The target is a HesB/YadR/YfhF family protein from Bacillaceae.

Target sequence: MMFSITSPVVKLYKDELGLKQGDGLQLFCRYAGSESGLCIGVEKGKPTEEDYVQEIDGIHFYVKPHEVWFVEKMSMDYDDIDEQFTINLPSIA

Starting nanobody, numbered sequentially along the chain: QVQLVESGGGLVQAGDSLRVSCAGSGFSFALYDLGWFRQAPGKEREFVASINPGGSTYYADSVRGRFTISRDNAESMMYLQMNSLKPEDTAVYYCAAALEVYIGELFEEDIDYWGQGTQVTVSS

Co-folded model of the target and the binder:
Amino acid sequence: MMFSITSPVVKLYKDELGLKQGDGLQLFCRYAGSESGLCIGVEKGKPTEEDYVQEIDGIHFYVKPHEVWFVEKMSMDYDDIDEQFTINLPSIA
Amino acid sequence: QVQLVESGGGLVQAGDSLRVSCAGSGFSFALYDLGWFRQAPGKEREFVASINPGGSTYYADSVRGRFTISRDNAESMMYLQMNSLKPEDTAVYYCAAALEVYIGELFEEDIDYWGQGTQVTVSS
Repeated sequence: MMFSITSPVVKLYKDELGLKQGDGLQLFCRYAGSESGLCIGVEKGKPTEEDYVQEIDGIHFYVKPHEVWFVEKMSMDYDDIDEQFTINLPSIA
Repeated sequence: QVQLVESGGGLVQAGDSLRVSCAGSGFSFALYDLGWFRQAPGKEREFVASINPGGSTYYADSVRGRFTISRDNAESMMYLQMNSLKPEDTAVYYCAAALEVYIGELFEEDIDYWGQGTQVTVSS
């Protein structure tokens, strides 16, 4: 398992982006601005055979081969009782 | 309908404190990076502060130590507490939201949604 996204987080993405069973969501590395900022970008799309794919709650989260390093050991969790989002992105720590 | 609505701006004296607020609606508030930008007359809009979904904050050097950004996901609110205000803090303050997880400063080209702004005026 390359990365972890909990069901509450997947629900947030489903609601926000109108995702259905079998839809793909790309995680990608992107510079935020001109200098040292990095971010996890998300975009609806379809994976190719070369992509790394993790199916979570019917959604195909996928990463292009050259960006696998970016999401390695990443975790996202959302506690809907406390409405607390927790993100760990070790690749850029 | 996505909306970001700022409030709490006003006229204050140098050295005073002021809290501005941003109410979000029409989107999954908890999922977004949030931030404040400001624009003084005749100047380009500049970054002030940001807070990501995980609660990590980042501040422009000119406000670090004086301003505090916070978010309340349950109420879909973001706040900017501005202490020790200076005349150079006079600007229209805009709330902003981006559907990405930022480490560091937000940049205008990455913002998905903007508010209309609230005026903060600091007299000497």

All structures and binding changes described here are computational predictions, not observations.

The first variant changes leucine 31 to proline in CDR1, where the leucine packs against target Leu12, Tyr13, Glu16 and Phe85. Applied to the starting design, which serves as the initial reference, the mutation is predicted to be highly detrimental to binding. No reliable pose emerges. Proline probably cannot reach across this largely hydrophobic patch and may also distort the loop.

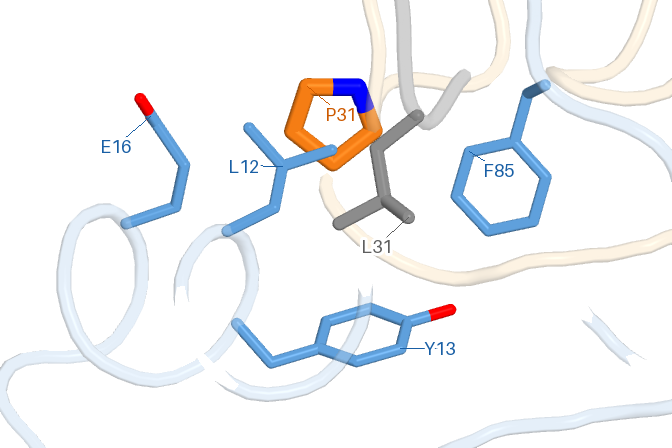
Leucine 31 to proline, with the old side chain in gray, the new one in orange and target Leu12, Tyr13, Glu16 and Phe85 in blue. Only one of the repeated predictions is pictured each time, with dashes for its possible hydrogen bonds; the text counts only contacts that most of the models share.

Tyrosine 32 to phenylalanine in CDR1 is paired with leucine 99 to glutamate in CDR3. The tyrosine hydrogen-bonds to and rests on target Glu16, while the leucine contacts target Leu17 and Val42. The variant's predicted affinity comes out far behind the reference, and its placement is uncertain. Losing the hydroxyl or putting a charge against nonpolar residues could each be responsible.

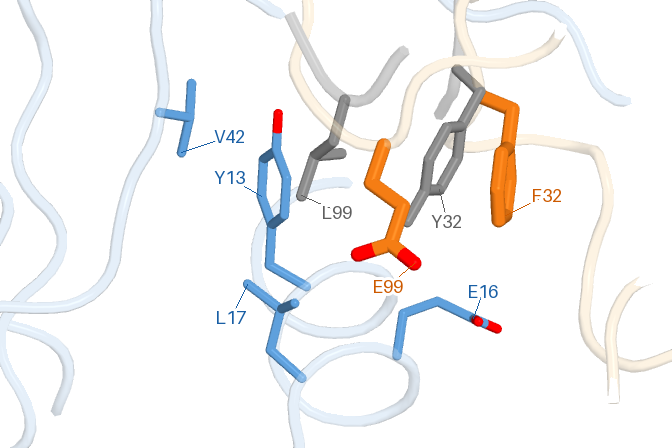
Tyrosine 32 to phenylalanine and leucine 99 to glutamate, with target Tyr13, Glu16, Leu17 and Val42.

Two CDR3 mutations follow, isoleucine 103 to tryptophan and phenylalanine 107 to leucine. Ile103 forms a backbone hydrogen bond with target Leu38 and touches target Ile92, and Phe107 lies against target Ala32 and Gly33. With both in place, the modelled binder appears to outbind the reference, and both are carried forward. Trp103 keeps its predecessor's contacts and also reaches target Ile40, Ile87 and Leu89, while Leu107 has the same partners as before. Fuller coverage of this aliphatic cluster by the indole is a plausible explanation, although neither mutation is tested alone.

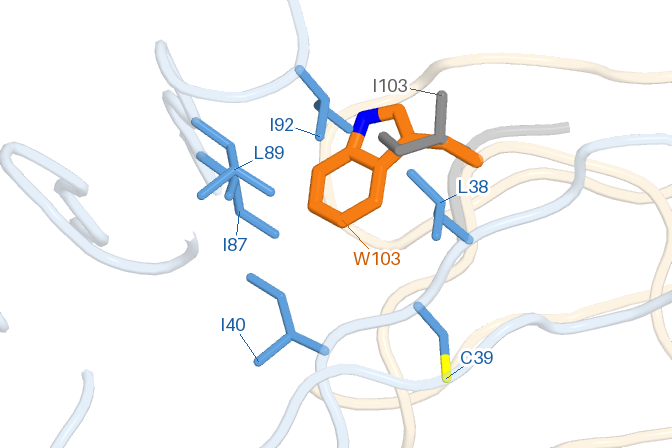
Isoleucine 103 to tryptophan, with target Leu38, Cys39, Ile40, Ile87, Leu89 and Ile92.

Glutamate 105 to proline alters a CDR3 residue that only grazes target Ala32. Predicted affinity is essentially maintained, and the reference stays unchanged. The proline makes no persistent contact, suggesting that this peripheral position contributes little in either form.

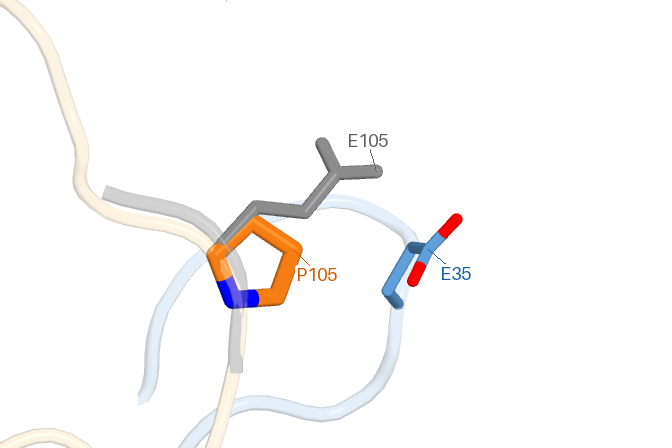
Glutamate 105 to proline, with target Glu35.

Serine 28 to isoleucine replaces a CDR1 residue that sits against target Glu16 and hydrogen-bonds to it through both side chain and backbone. Per the model, the mutation probably boosts affinity, and this variant becomes the reference. Ile28 retains the backbone bond and extends its packing to target Leu12 and Asp15. The added nonpolar contact along this helix seems to outweigh the lost hydroxyl. Contacts also shift in CDR3, where binder Tyr102 now touches target Gly37 and Leu38.

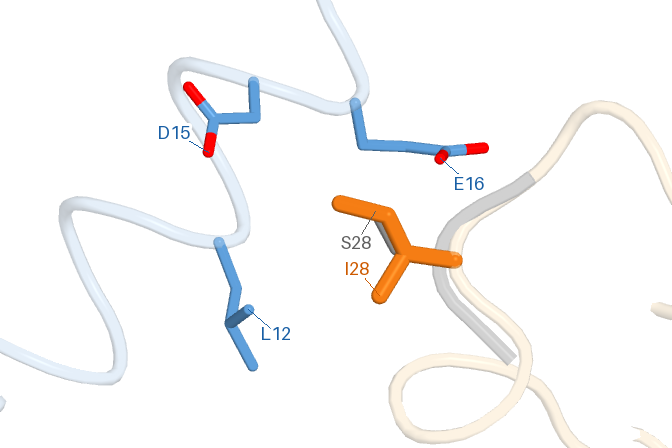
Serine 28 to isoleucine, with target Leu12, Asp15 and Glu16.

The next variant combines isoleucine 28 to valine with tyrosine 32 to tryptophan. Ile28 covers target Leu12, Asp15 and Glu16, and Tyr32 hydrogen-bonds to the same glutamate. The pair is predicted to be detrimental to binding and is not kept. Both new residues preserve the old interactions, so their contacts do not explain the decline. The shorter valine or the bulkier indole may fit less closely.

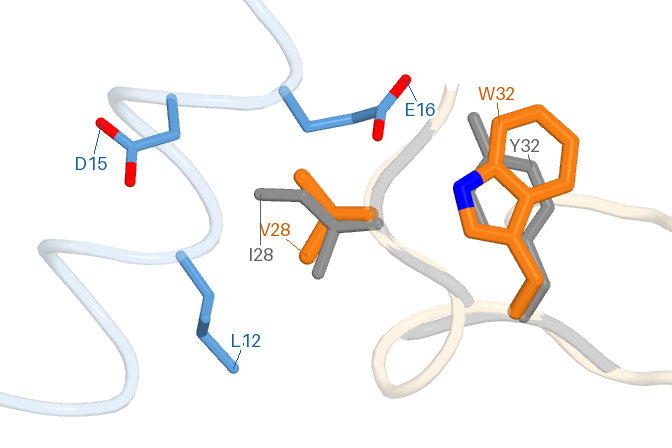
Isoleucine 28 to valine and tyrosine 32 to tryptophan, with target Leu12, Asp15 and Glu16.

Leucine 31 to phenylalanine puts an aromatic ring where the leucine meets target Leu12, Tyr13, Glu16 and Phe85. The computed affinity comes out well behind the reference. Phe31 gains target Val9 but gives up Glu16, and neighboring binder Ala30 loses target Tyr78. The ring probably shifts CDR1, which, together with the proline result, suggests that this site selects for shape as well as hydrophobicity.

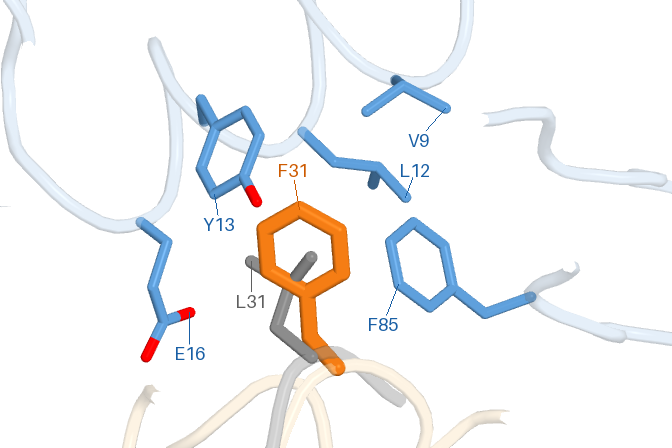
Leucine 31 to phenylalanine, with target Val9, Leu12, Tyr13, Glu16 and Phe85.

Isoleucine 28 to tyrosine enlarges the binder side chain lying on target Leu12, Asp15 and Glu16. With tyrosine in place, the binder is predicted to underperform the reference. Tyr28 has the same partners and the same backbone hydrogen bond, leaving the cause unclear. A flat ring may suit the helix surface less well than a branched aliphatic group.

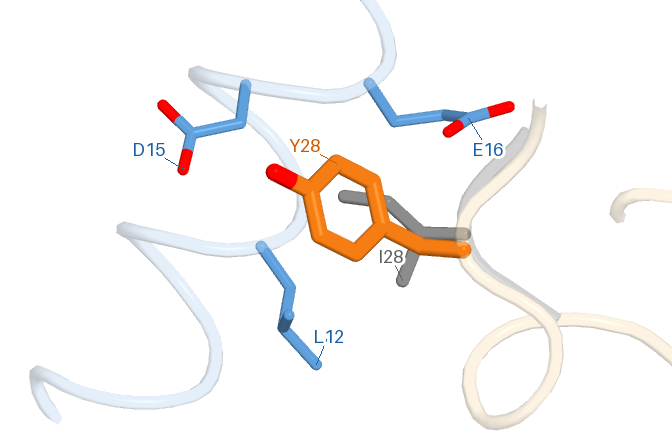
Isoleucine 28 to tyrosine, with target Leu12, Asp15 and Glu16.

Glycine 54 to arginine adds a long, charged side chain in CDR2, at a position that only brushes target Phe85. Predicted affinity decreases sharply. Arg54 packs against target Ile87 and hydrogen-bonds to its backbone, but these gains may not repay the cost of bringing a charge to a nonpolar surface or of losing glycine's conformational freedom.

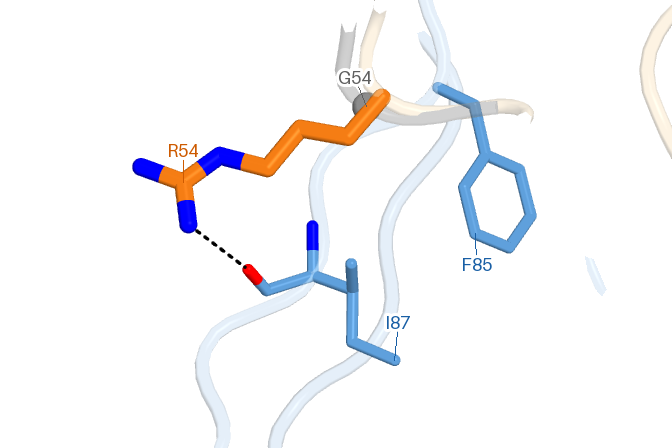
Glycine 54 to arginine, with target Phe85 and Ile87.

Glycine 54 to tyrosine places an uncharged ring at the same point near target Phe85. According to the model, this probably lowers affinity greatly, even though Tyr54 contacts target Phe85, Thr86 and Ile87. Since two chemically different large residues both fare poorly, limited space or a loop conformation that needs glycine is a likelier explanation than charge alone.

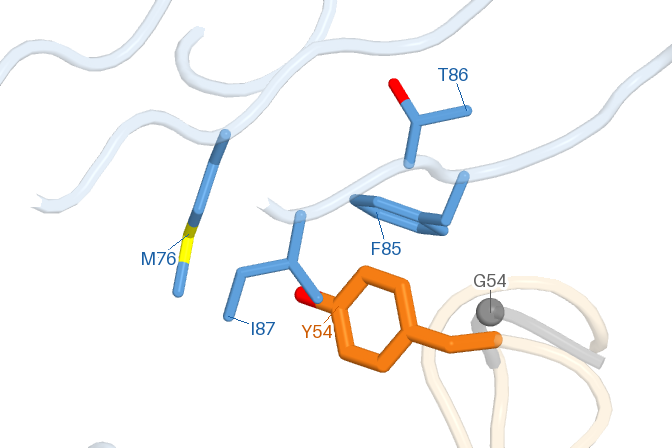
Glycine 54 to tyrosine, with target Met76, Phe85, Thr86 and Ile87.

Valine 101 to alanine trims a CDR3 residue that touches target Ile87 and forms a backbone-to-backbone hydrogen bond with target Ile40. The mutation is predicted to be roughly neutral for binding, so valine is retained. Ala101 keeps the hydrogen bond but loses Ile87, which binder Pro53 now contacts. The backbone pairing seems to matter more here than the valine's methyl groups.

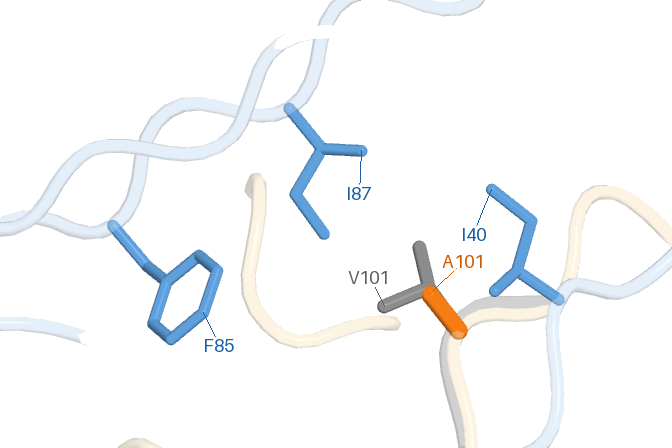
Valine 101 to alanine, with target Ile40, Phe85 and Ile87.

Tyrosine 102 to serine removes a CDR3 ring that packs against target Gly37, Leu38 and Cys39. The modelled affinity comes out far ahead of the reference, and the mutation is carried forward. Ser102 touches only Cys39, while binder Glu105 and Leu107 both gain contact with target Gly33. The smaller residue may let CDR3 settle closer to this target loop, although the contact changes are modest for so large an effect.

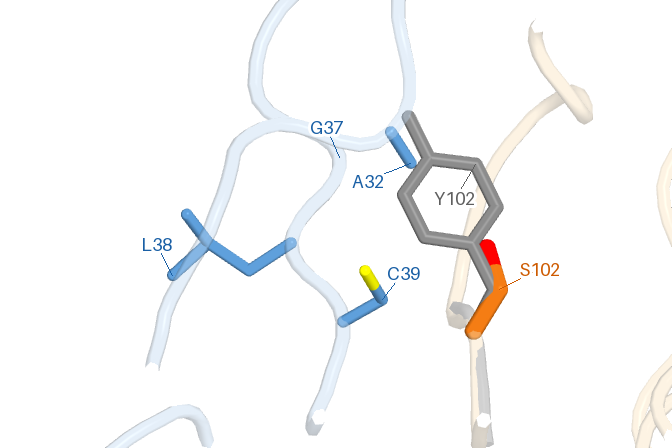
Tyrosine 102 to serine, with target Ala32, Gly37, Leu38 and Cys39.

Isoleucine 28 to arginine is combined with glutamate 100 to valine. Ile28 lies along target Leu12, Asp15 and Glu16, and Glu100 in CDR3 forms a salt bridge with target Arg30. With these mutations, the binder appears in the model to underperform the reference. Arg28 gains a salt bridge with Asp15 but loses Leu12, and Val100 exchanges the Arg30 bridge for packing on target Cys39. An exposed ion pair may be a poor substitute for nonpolar contact at position 28, but this variant cannot separate the two effects.

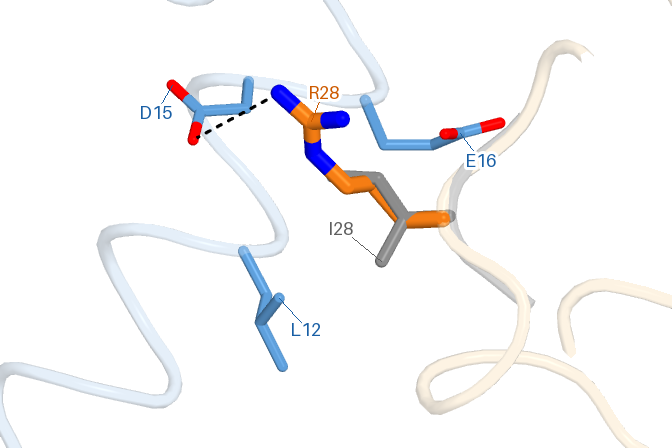
Isoleucine 28 to arginine, with target Leu12, Asp15 and Glu16.

Leucine 31 to arginine is tested with valine 101 to leucine. Leu31 occupies the patch around target Leu12, Tyr13 and Phe85, while Val101 pairs with the backbone of target Ile40 and touches target Ile87. Predicted affinity decreases steeply, and the model cannot place the binder with confidence. A charge in the sensitive position 31 site is a likely cause, though crowding by Leu101 cannot be excluded.

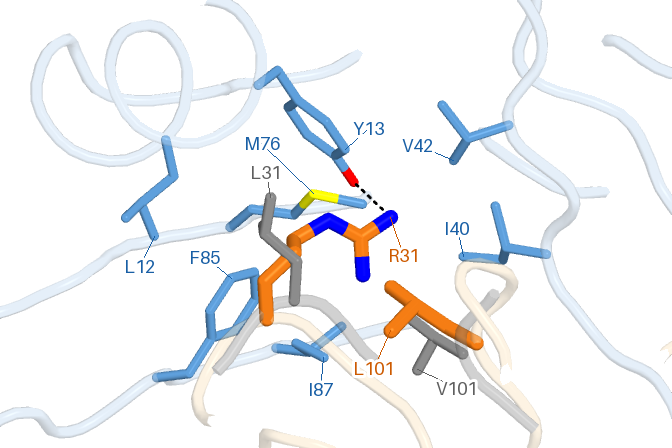
Leucine 31 to arginine and valine 101 to leucine, with target Leu12, Tyr13, Ile40, Val42, Met76, Phe85 and Ile87.

Tyrosine 32 to asparagine and serine 102 to proline alter the binder residues that contact target Glu16 and Cys39, respectively. Per the model, the pair probably lowers affinity severely, and no dependable pose is found. Asparagine may be too short to reach Glu16, and proline could disturb the backbone bonds made on either side by binder Val101 and Trp103. Either could account for the result.

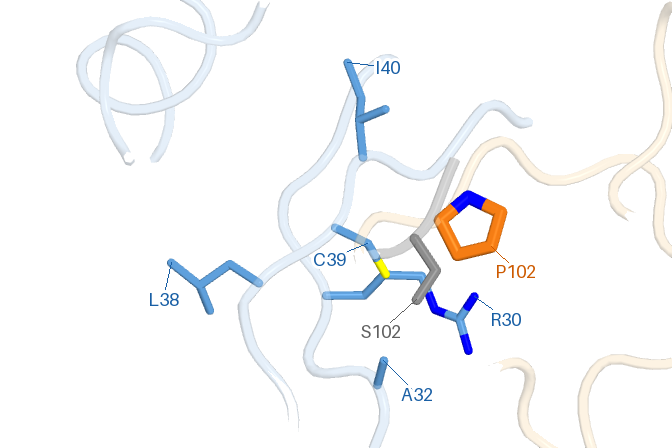
Serine 102 to proline, with target Arg30, Ala32, Leu38, Cys39 and Ile40.

Isoleucine 28 to proline affects both the packing on target Leu12, Asp15 and Glu16 and the backbone hydrogen bond to Glu16. The mutation is predicted to be detrimental to binding. Pro28, which has no amide hydrogen to donate, loses the bond and touches only Glu16, and binder Leu31 loses its own contact with that residue. A looser hold on the helix is the probable cause.

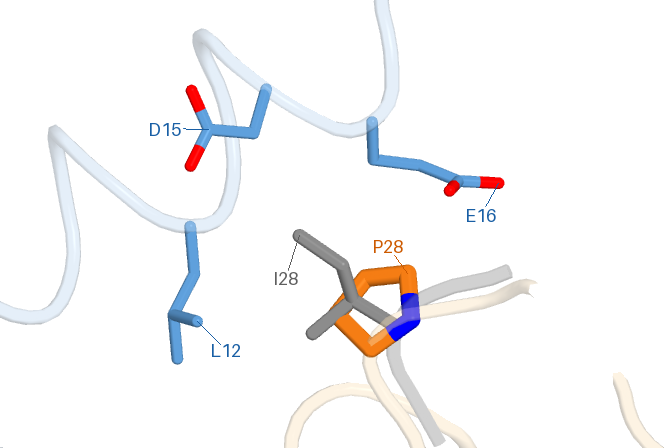
Isoleucine 28 to proline, with target Leu12, Asp15 and Glu16.

Phenylalanine 27 to asparagine changes a CDR1 residue that has only marginal contact with target Glu16. The computed affinity comes out far behind the reference. Asn27 makes no lasting target contact, and adjacent Ile28 loses its backbone bond to Glu16 along with its packing on target Leu12 and Asp15. The phenylalanine therefore probably acts indirectly, supporting the loop shape that presents its neighbor.

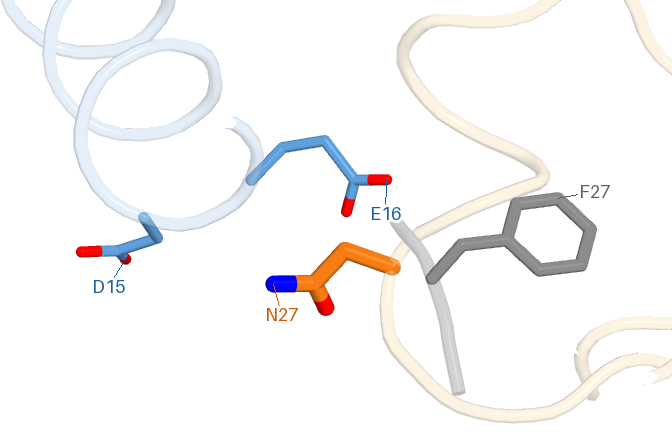
Phenylalanine 27 to asparagine, with target Asp15 and Glu16.

Glutamate 100 to leucine replaces the CDR3 residue that forms a salt bridge with target Arg30. With leucine in place, the binder is predicted to roughly match the reference, and glutamate is retained. Leu100 packs on target Cys39, while binder Glu105 and Leu107 lose target Gly33. The bridge seems dispensable, perhaps because the new packing compensates and binder Asp110 also pairs with Arg30. This hints that Arg28 contributes to the earlier decline seen alongside Val100, although valine and leucine need not behave alike.

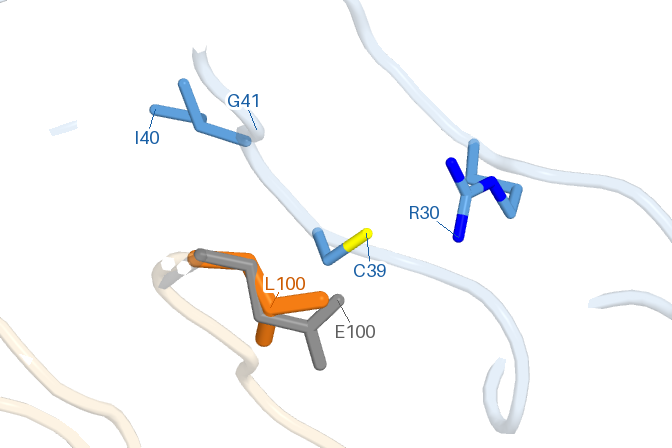
Glutamate 100 to leucine, with target Arg30, Cys39, Ile40 and Gly41.

The best design overall carries serine 28 to isoleucine, tyrosine 102 to serine, isoleucine 103 to tryptophan and phenylalanine 107 to leucine. It is predicted to bind far better than the starting nanobody, with a confidently modelled interface.

Final sequence: QVQLVESGGGLVQAGDSLRVSCAGSGFIFALYDLGWFRQAPGKEREFVASINPGGSTYYADSVRGRFTISRDNAESMMYLQMNSLKPEDTAVYYCAAALEVSWGELLEEDIDYWGQGTQVTVSS

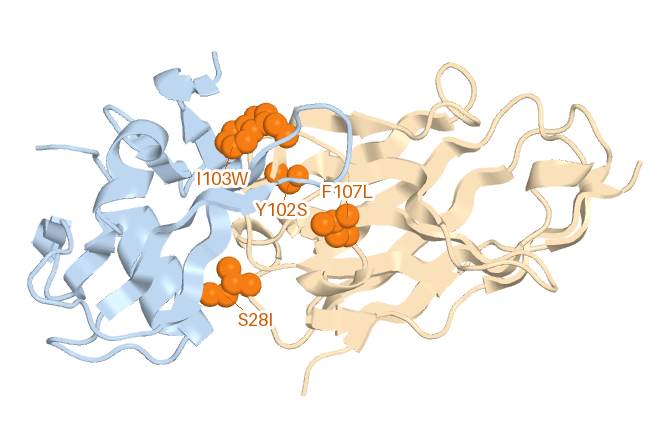
The final complex, with the target in pale blue, the binder in pale orange and the side chains that differ from the start as orange spheres.

Against the target helix bearing Leu12 and Glu16, the predictions favor medium-sized aliphatic side chains in CDR1: isoleucine at binder position 28, with its backbone free to hydrogen-bond to Glu16, and leucine at 31, which also reaches target Tyr13 and Phe85. Binder Phe27 appears to support this arrangement. Tyr32 on target Glu16 and Leu99 on target Leu17 and Val42 are best retained, although both are varied only in combination with other mutations.

In CDR3, the predictions favor backbone pairing of binder positions 101 and 103 with target Ile40 and Leu38, and a small serine between them at 102. Tryptophan at 103, introduced together with Leu107, covers the hydrophobic cluster of target Ile40, Ile87, Leu89 and Ile92. Binder positions 100, 101 and 105 tolerate leucine, alanine and proline, respectively. The predictions disfavor proline or aromatic rings at 28 and 31, asparagine at 27, large residues in place of Gly54 and, less certainly, charges at 31 or 99, where the target surface is mainly nonpolar.